A phenylalanine on a surface loop is the most distinctive residue of this site on the small ribosomal subunit protein uS17c. Its aromatic ring lies among polar and charged side chains, with aliphatic residues on a nearby strand. The binder is a nanobody, and residues are numbered sequentially along each chain, not by an antibody scheme.

Target sequence: MAKKETSGIVVSNKMNKTIVVAVKKQIPHKKYGKIITKTNKYYAHDSFNECCIGDRVKIQEIRPLSKNKRWNLIELITKK

Starting nanobody: EVQLVESGGGLVQTGDSLRLSCAASGSLSGIFEMAWFRQAPGKQRELVARVLYNGSTGYADFAKVRFTISRDTAKQTVYLQMSSLRPEDTAVYYCAVDDYDPAYWGQGTQVTVSS

In silico complex, binder last:
């Protein structure tokens, strides 16, 4: 029942009730100890098509809604 | 099968308040989301306010100050408290429920604000 949450920036809202959220995290590079930025993209459900590209949102992992949509919008943090 | 029953619309005057209600009958999952939309004659349907499954609310710019959305999850009911109504708020107001496919819509309730 653990549900993962993460936040990121909406990079696409062209699909009905679906946003693509880019989530950046900084991780140590194994070999050199430097900090690198890794960007993952998640498909999230946006029930009412309210999100726009550039919005900062929080998403939560839920049961799969489709092959690529396992996340749900739970907060619109900042409108662009 | 889920059916939505809207109530609370009517004819009011500029400056008045109305409270809209929408109750969902039937079985929804434990994670559903509810919203109010409106459509004025000759215009596209637009989001007024919504409440996400975790209780987070959101509003269109025209609604932020004057309208308040709330939900009673146990009753599967969403409310829209509308204050300081203006003639431009005249529209059919629709309740929507998204149960992560399928989505459900009410038949609409007319709100008319006279000068």
């Amino acid at each position: 029942m653990a549900k993962k949450e993460t936040s990121g920036i909406v990079v696409s809202n062209k699909m009905n009730k679906t946003i693509v959220v880019a989530v950046k995290k900084q991780i140590p590079h194994k070999k050199y100890g430097k900090i690198i930025t890794k960007t993952n993209k998640y498909y999230a459900h946006d029930s009412f098509n309210e999100c726009c590209i550039g919005d900062r949102v929080k998403i939560q992992e839920i049961r799969p809604l489709s092959k690529n949509k396992r996340w749900n919008l739970i907060e619109l943090i900042t409108k662009k | 099968e889920v059916q939505l029953v809207e109530s609370g619309g009517g004819l009011v005057q500029t400056g008045d308040s109305l409270r809209l209600s929408c109750a969902a009958s039937g079985s929804l999952s434990g994670i559903f989301e509810m919203a109010w939309f409106r459509q004025a004659p000759g215009k596209q349907r637009e989001l007024v306010a919504r409440v996400l499954y975790n209780g987070s609310t959101g509003y269109a710019d025209f609604a932020k100050v004057r309208f308040t959305i709330s939900r009673d999850t146990a009753k599967q009911t969403v409310y829209l408290q509308m204050s300081s109504l203006r003639p431009e708020d005249t529209a059919v107001y629709y309740c929507a429920v998204d149960d992560y496919d399928p989505a459900y819509w009410g038949q609409g309730t007319q709100v008319t604000v006279s000068s």

All structures here are computed, and each change in binding reflects how a model rates the interface, not a measurement. The phenylalanine is target F48. Mutations always refer to the nanobody, and each mutant is built on and compared with the best design so far, initially the starting sequence.

## Mutant 1: A35P+Y53N

A35 in CDR1 rests against target F48, while Y53 in CDR2 hydrogen-bonds to target Q60 and lies on I74. Computed binding drops sharply, and the model cannot place the mutant reliably. Proline removes a backbone NH and may distort the strand facing F48, while asparagine offers less packing surface than tyrosine. Either could be responsible.

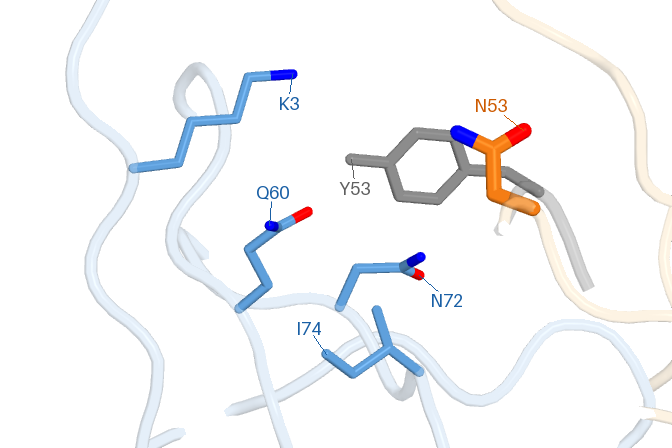
Y53N, overlaid on the earlier pose near target K3, Q60, N72 and I74, with the old side chain gray, the new one orange and target residues blue. The close-ups each come from a single predicted structure, whose polar contacts are dashed; a bond that most other predictions lack is treated as absent in the text.

## Mutant 2: D98L+Y100T

In CDR3, D98 forms a salt bridge with target K17, hydrogen-bonds to H45 and S47, and packs against S47 and F48. Y100 lies against target H45, L65 and N72, hydrogen-bonding to the last. The pair is strongly disfavored by the calculation, and no dependable binding mode emerges. Leucine cannot replace a carboxylate's polar bonds, and threonine probably lacks the reach of a ring.

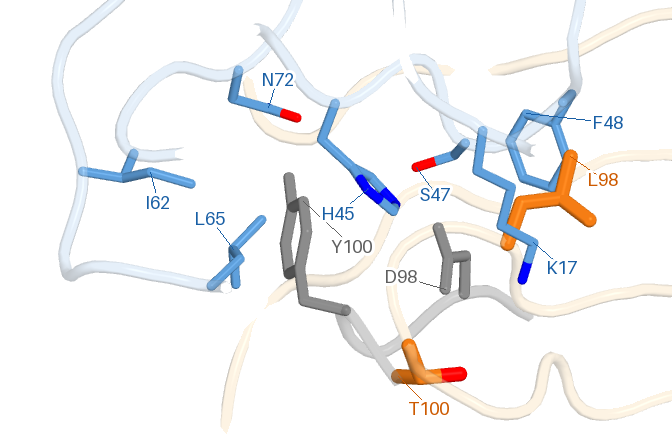
D98L+Y100T, overlaid on the earlier pose near target K17, H45, S47, F48 and L65.

## Mutant 3: L52T+N54F

L52 in CDR2 contacts target L73 and I74. N54 also leans on I74 and hydrogen-bonds to its backbone. This mutant is predicted to impair binding severely, and its placement is uncertain. Threonine may cover the aliphatic patch poorly, or phenylalanine may be too bulky beside the target strand.

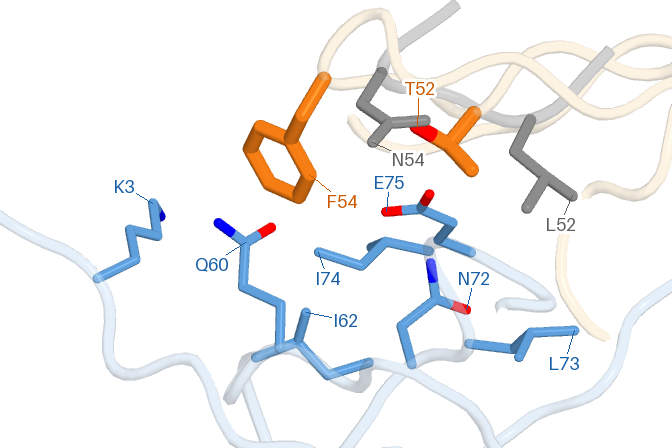
L52T+N54F, with target Q60, L73, I74 and E75.

## Mutant 4: I31D+N54I

I31 in CDR1 only grazes target R63, and N54 has its packing and backbone hydrogen bond at target I74. Computed binding is essentially unchanged, so neither mutation is kept. D31 remains at the fringe of R63 without forming a salt bridge. I54 loses the hydrogen bond but still packs against I74, which suggests that this bond is dispensable.

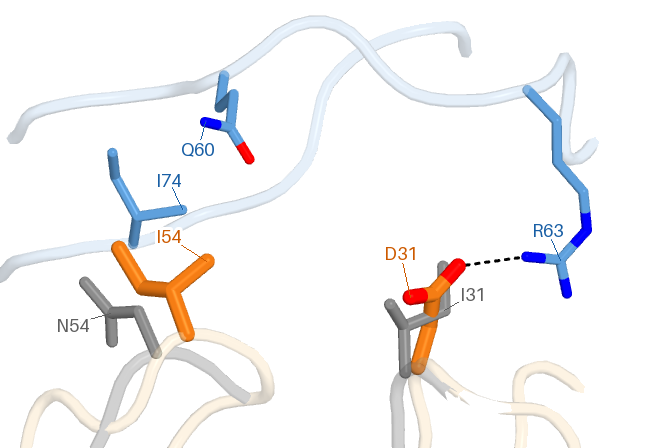
I31D+N54I, with target Q60, R63 and I74.

## Mutant 5: A35P+R50G

A35 touches target F48. R50 in CDR2 lies against both F48 and E50 of the target and forms a salt bridge with the latter. The mutant underperforms badly in silico, with no trustworthy pose. Glycine gives up both the charge and the long side chain, but the proline could also account for the loss.

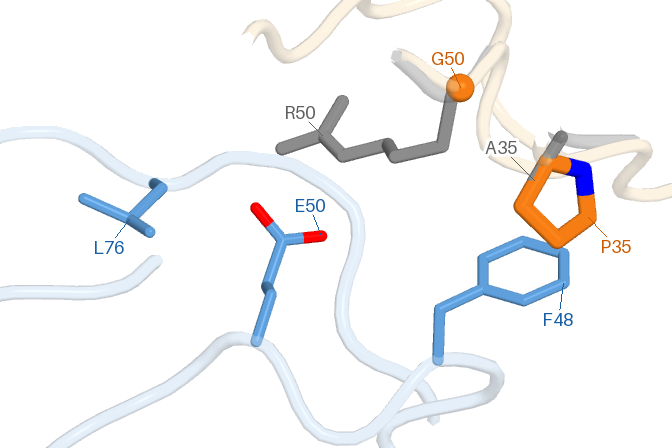
A35P+R50G, overlaid on the earlier pose near target F48, E50 and L76.

## Mutant 6: E33D+Y53E+D98E+Y100F

E33 in CDR1 hydrogen-bonds to target S47 and N72 and flanks F48. Y53 meets target Q60 and I74, D98 bonds to K17, H45 and S47, and Y100 covers H45, L65 and N72. Computed binding falls steeply, and the model finds no convincing arrangement. Swapping aspartate and glutamate preserves charge but moves the carboxylate, which may break closely spaced hydrogen bonds. With both tyrosines also changed, the cause stays open.

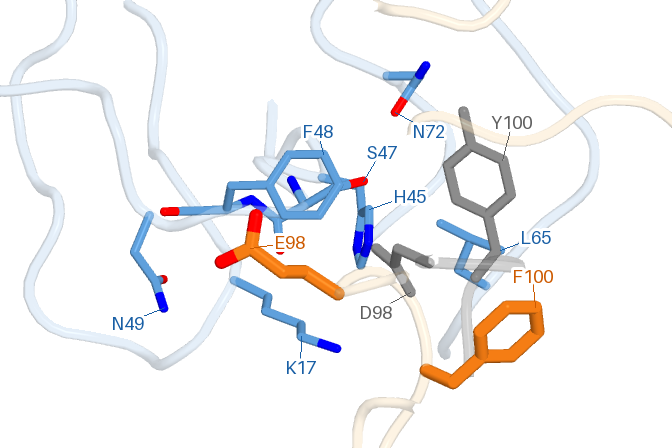
D98E and Y100F, overlaid on the earlier pose near target K17, H45, S47, L65 and N72.

## Mutant 7: S56T+D98Q

S56 in CDR2 just brushes target I74 and E75, whereas D98 sits among K17, H45, S47 and F48. The calculation strongly disfavors this mutant and leaves its position unresolved. D98Q is the likelier cause, since glutamine is longer and has no charge to pair with K17, although S56T is not tested alone.

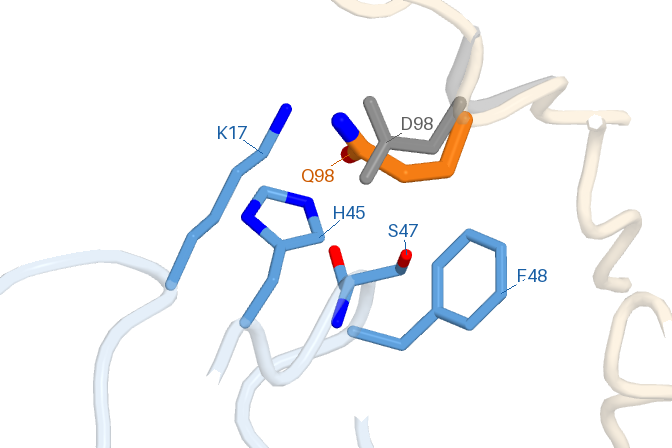
D98Q, overlaid on the earlier pose near target K17, H45, S47 and F48.

## Mutant 8: L52R+D101Q

L52 rests on target L73 and I74, and D101 in CDR3 makes only glancing contact with target K17. Computed binding goes down, and the pose is unreliable. Arginine probably suits the nonpolar patch less well than leucine. Removing a negative charge near K17 might also contribute.

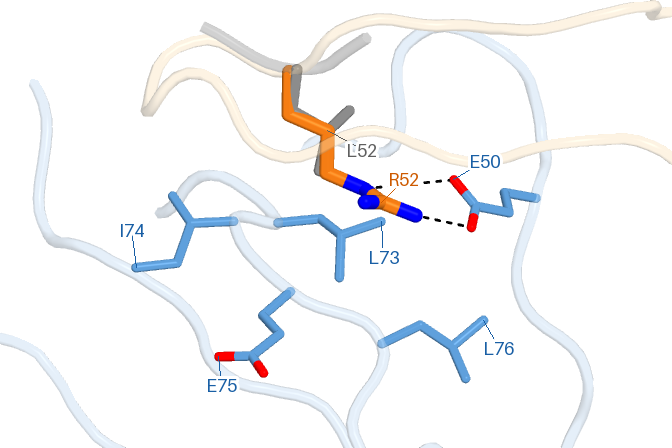
L52R, with target E50, L73, I74 and E75.

## Mutant 9: D98Q+Y100Q

D98 pairs with target K17 and bonds to H45 and S47, while Y100 spans H45, L65 and N72. The double glutamine is predicted to impair binding greatly, and no credible complex results. Amides can hydrogen-bond, but they supply neither a charge nor a ring. Leucine, glutamate and glutamine at 98 have all accompanied large losses, pointing to a need for aspartate's length and charge together.

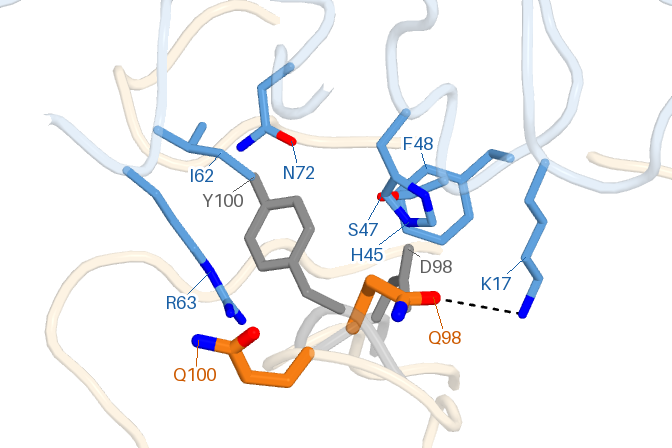
D98Q+Y100Q, with target K17, H45, S47, F48 and N72.

## Mutant 10: E33F+Y100W

E33 and Y100 both hydrogen-bond to target N72. E33 also reaches S47 and F48, and Y100 reaches H45 and L65. The mutant underperforms by a wide margin in silico and cannot be positioned with confidence. Phenylalanine cannot make the glutamate's hydrogen bonds, and the larger rings may crowd this part of the site.

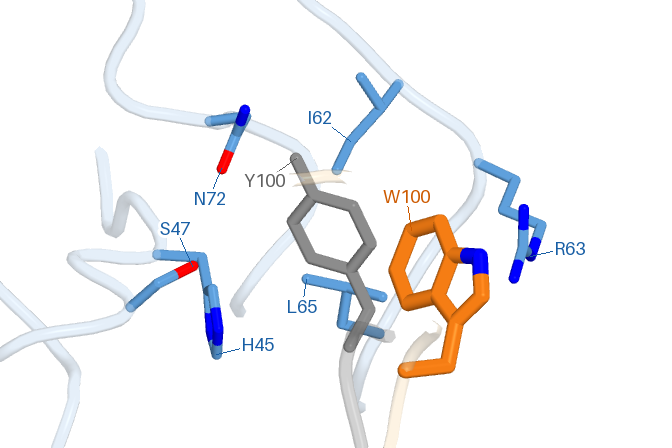
Y100W, overlaid on the earlier pose near target H45, R63, L65 and N72.

## Mutant 11: G30D+S56G

G30 in CDR1 has no consistent contact with the target, and S56 skims target I74 and E75. The pair is favored by the calculation and becomes the best design so far. Neither new residue touches the target steadily, so the contacts do not explain the gain. A change in the loops' preferred shapes is one possibility.

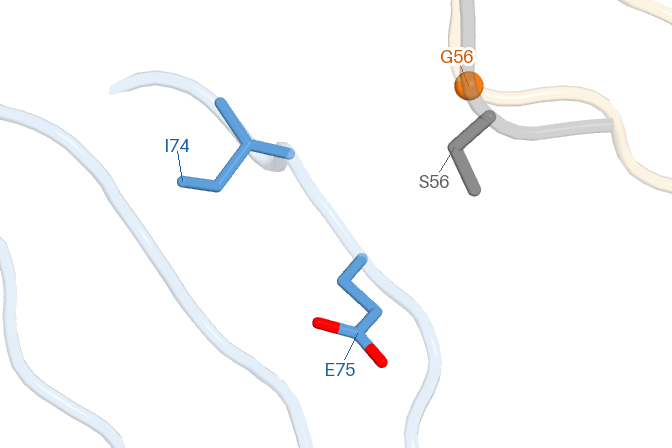
S56G, with target I74 and E75.

## Mutant 12: I31V+A35W

I31 now lightly touches target I62 and R63, and A35 still faces F48. Computed binding plunges, leaving no well-defined pose. Valine is a small change at the periphery, so the likelier culprit is tryptophan, whose indole may take up the space that F48 needs.

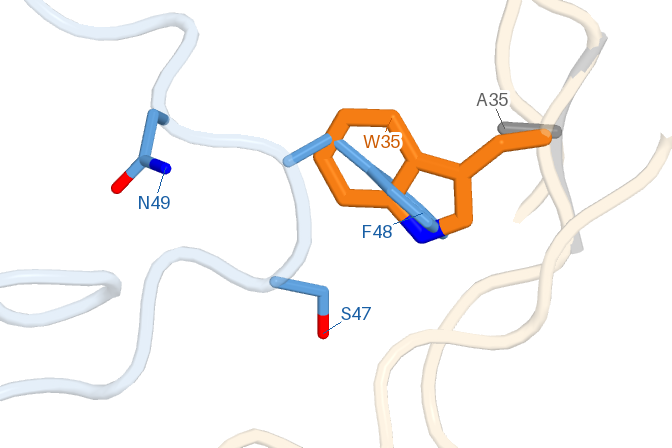
A35W, overlaid on the earlier pose near target S47, F48 and N49.

## Mutant 13: F32L+D101Y

F32 in CDR1 makes no lasting target contact, and D101 hovers at the edge of target K17 and H45. Computed binding goes up substantially, and both mutations are carried forward.

L32 packs against target H45 and L65, and Y101 hydrogen-bonds to K17 through its backbone. The whole pose shifts as well. Nanobody R50 trades its packing on target F48 and E50 for L73, which L52 leaves. Framework F37 gains contact with target E50, while nanobody E33 comes close to that like charge. Leucine may fit where the rigid phenyl ring did not, but the gain cannot be divided between the two mutations and the repositioning.

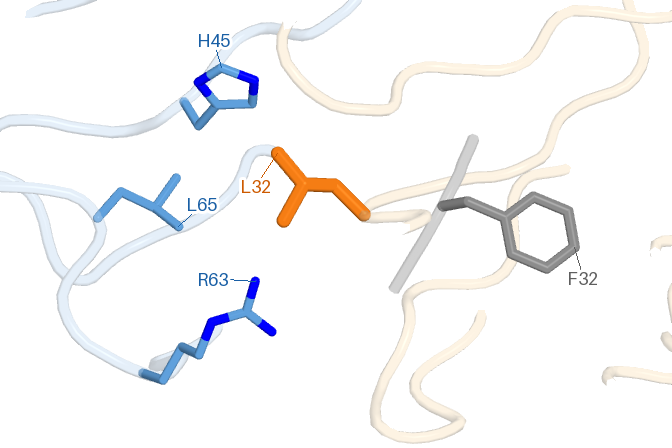
F32L, with target H45, R63 and L65.

## Mutant 14: L28I+Y100H+P102N+A103N

L28 in CDR1 has no regular target partner. In CDR3, Y100 now packs only against target L65, P102 grazes K17, and A103 touches F48. This combination is predicted to improve binding and becomes the best design so far.

N103 keeps the F48 contact and adds hydrogen bonds to target K17 and the S47 backbone. H100 still rests on L65, while I28 and N102 engage no more than their predecessors. The new amide at 103, well suited to the polar rim around F48, is the most plausible contributor, though it is not isolated.

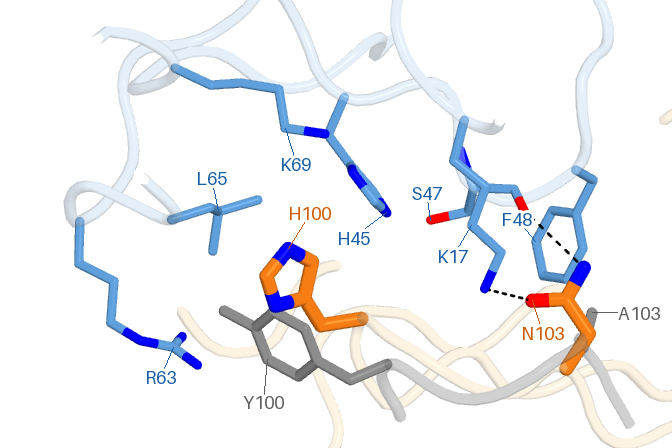
A103N and Y100H, with target K17, S47, F48 and L65.

## Mutant 15: D30S+L32Y+H100F+N103A

In the best design so far, D30 has acquired a salt bridge with target R63. L32 contacts target H45 and L65, H100 contacts L65, and N103 bonds to K17 and S47 beside F48. The mutant is heavily disfavored by the calculation.

S30 loses the salt bridge, and A103 retains only the F48 packing. The new rings do gain contacts: Y32 adds packing and a hydrogen bond at target N72, and F100 adds H45 and K69. However, nanobody Y53 loses its hold on target I62 and R63, and nanobody D61 approaches the like-charged target E75. The extra packing apparently cannot make up for these changes.

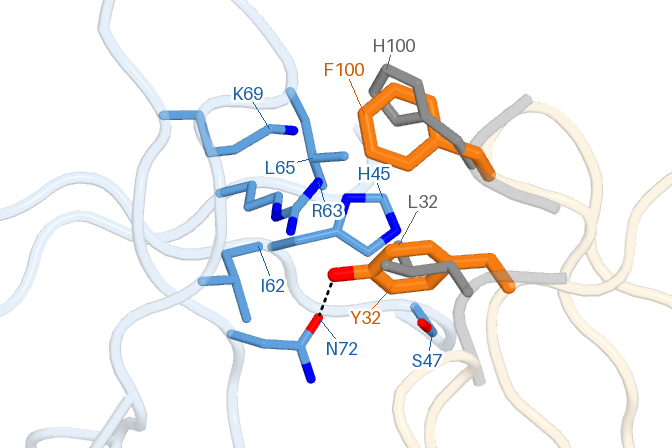
L32Y and H100F, with target H45, L65, K69 and N72.

## Mutant 16: D30E+R50G

D30 pairs with target R63. R50 forms a salt bridge with target E50, lies along L73 and I74, and hydrogen-bonds to the I74 backbone. Computed binding falls dramatically, and the model settles on no reliable pose. Glutamate preserves the charge at 30, whereas glycine erases every side-chain interaction at 50, making R50G the stronger suspect.

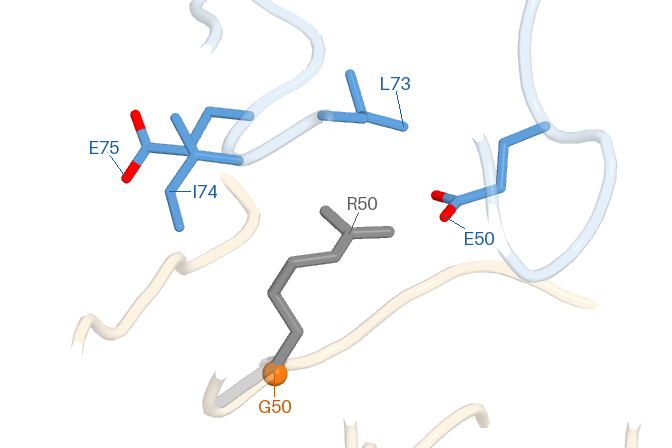
R50G, overlaid on the earlier pose near target E50, L73, I74 and E75.

## Mutant 17: L32I+G55Q

L32 sits against target H45 and L65, and G55 in CDR2 is in faint contact with target K3. The mutant performs about equally in silico and is not adopted. I32 touches target H45, R63, L65 and N72 only lightly, and Q55 has no steady partner. Close packing at 32 may therefore matter less than having a modestly sized aliphatic side chain there.

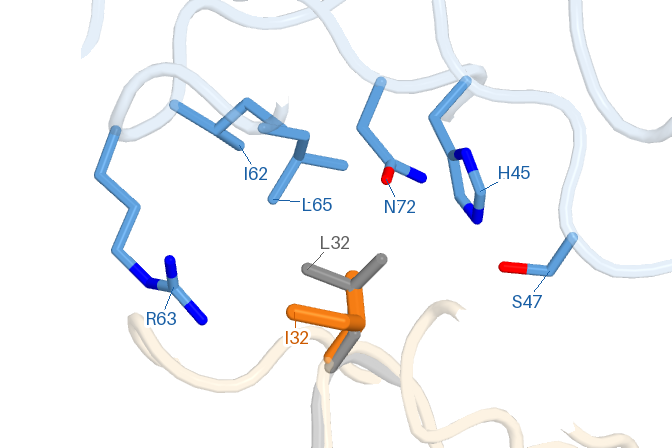
L32I, with target H45, R63, L65 and N72.

## What this target wants

The best design overall is mutant 14, which carries L28I+G30D+F32L+S56G+Y100H+D101Y+P102N+A103N. Its interface is modelled with confidence, and its predicted binding is far better than that of the starting nanobody.

Final nanobody: EVQLVESGGGLVQTGDSLRLSCAASGSISDILEMAWFRQAPGKQRELVARVLYNGGTGYADFAKVRFTISRDTAKQTVYLQMSSLRPEDTAVYYCAVDDHYNNYWGQGTQVTVSS

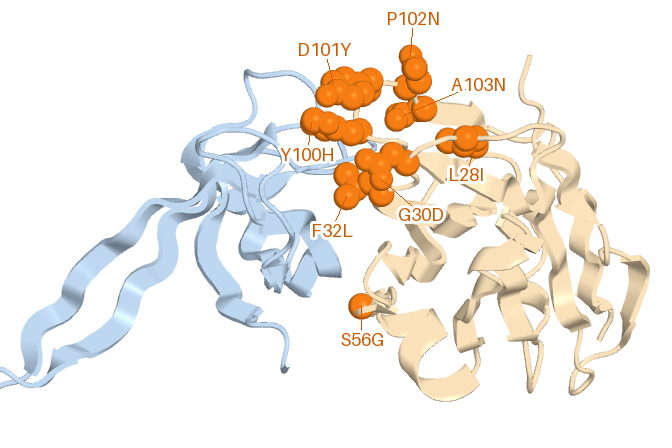
The final complex, with the target pale blue, the nanobody pale orange and side chains that differ from the start as orange spheres.

The predictions favor enclosing target F48, here with nanobody A35, F37, A96 and W105. Position 35 appears to need a small residue, so tryptophan and proline are best avoided. Around that core, they favor precisely placed polar groups: E33 for target S47 and N72, D98 for K17, H45 and S47, and N103 for K17 and the S47 backbone.

Along the target strand containing I74, the favored residues are a long, positive R50, which also pairs with target E50, and a nonpolar L52. Nanobody Y53 lies against target I62 and R63, with D30 offering R63 an opposite charge, and framework K64 pairs with target E75. Near target L65, the predictions favor leucine or isoleucine at 32 and accept histidine at 100.

Because every mutant combines mutations, these individual preferences are inferences. Overall, the calculations favor leaving E33, A35, R50, L52 and D98 intact, avoiding added bulk at 32 and 100, and seeking gains at loosely engaged positions around the edge of the interface.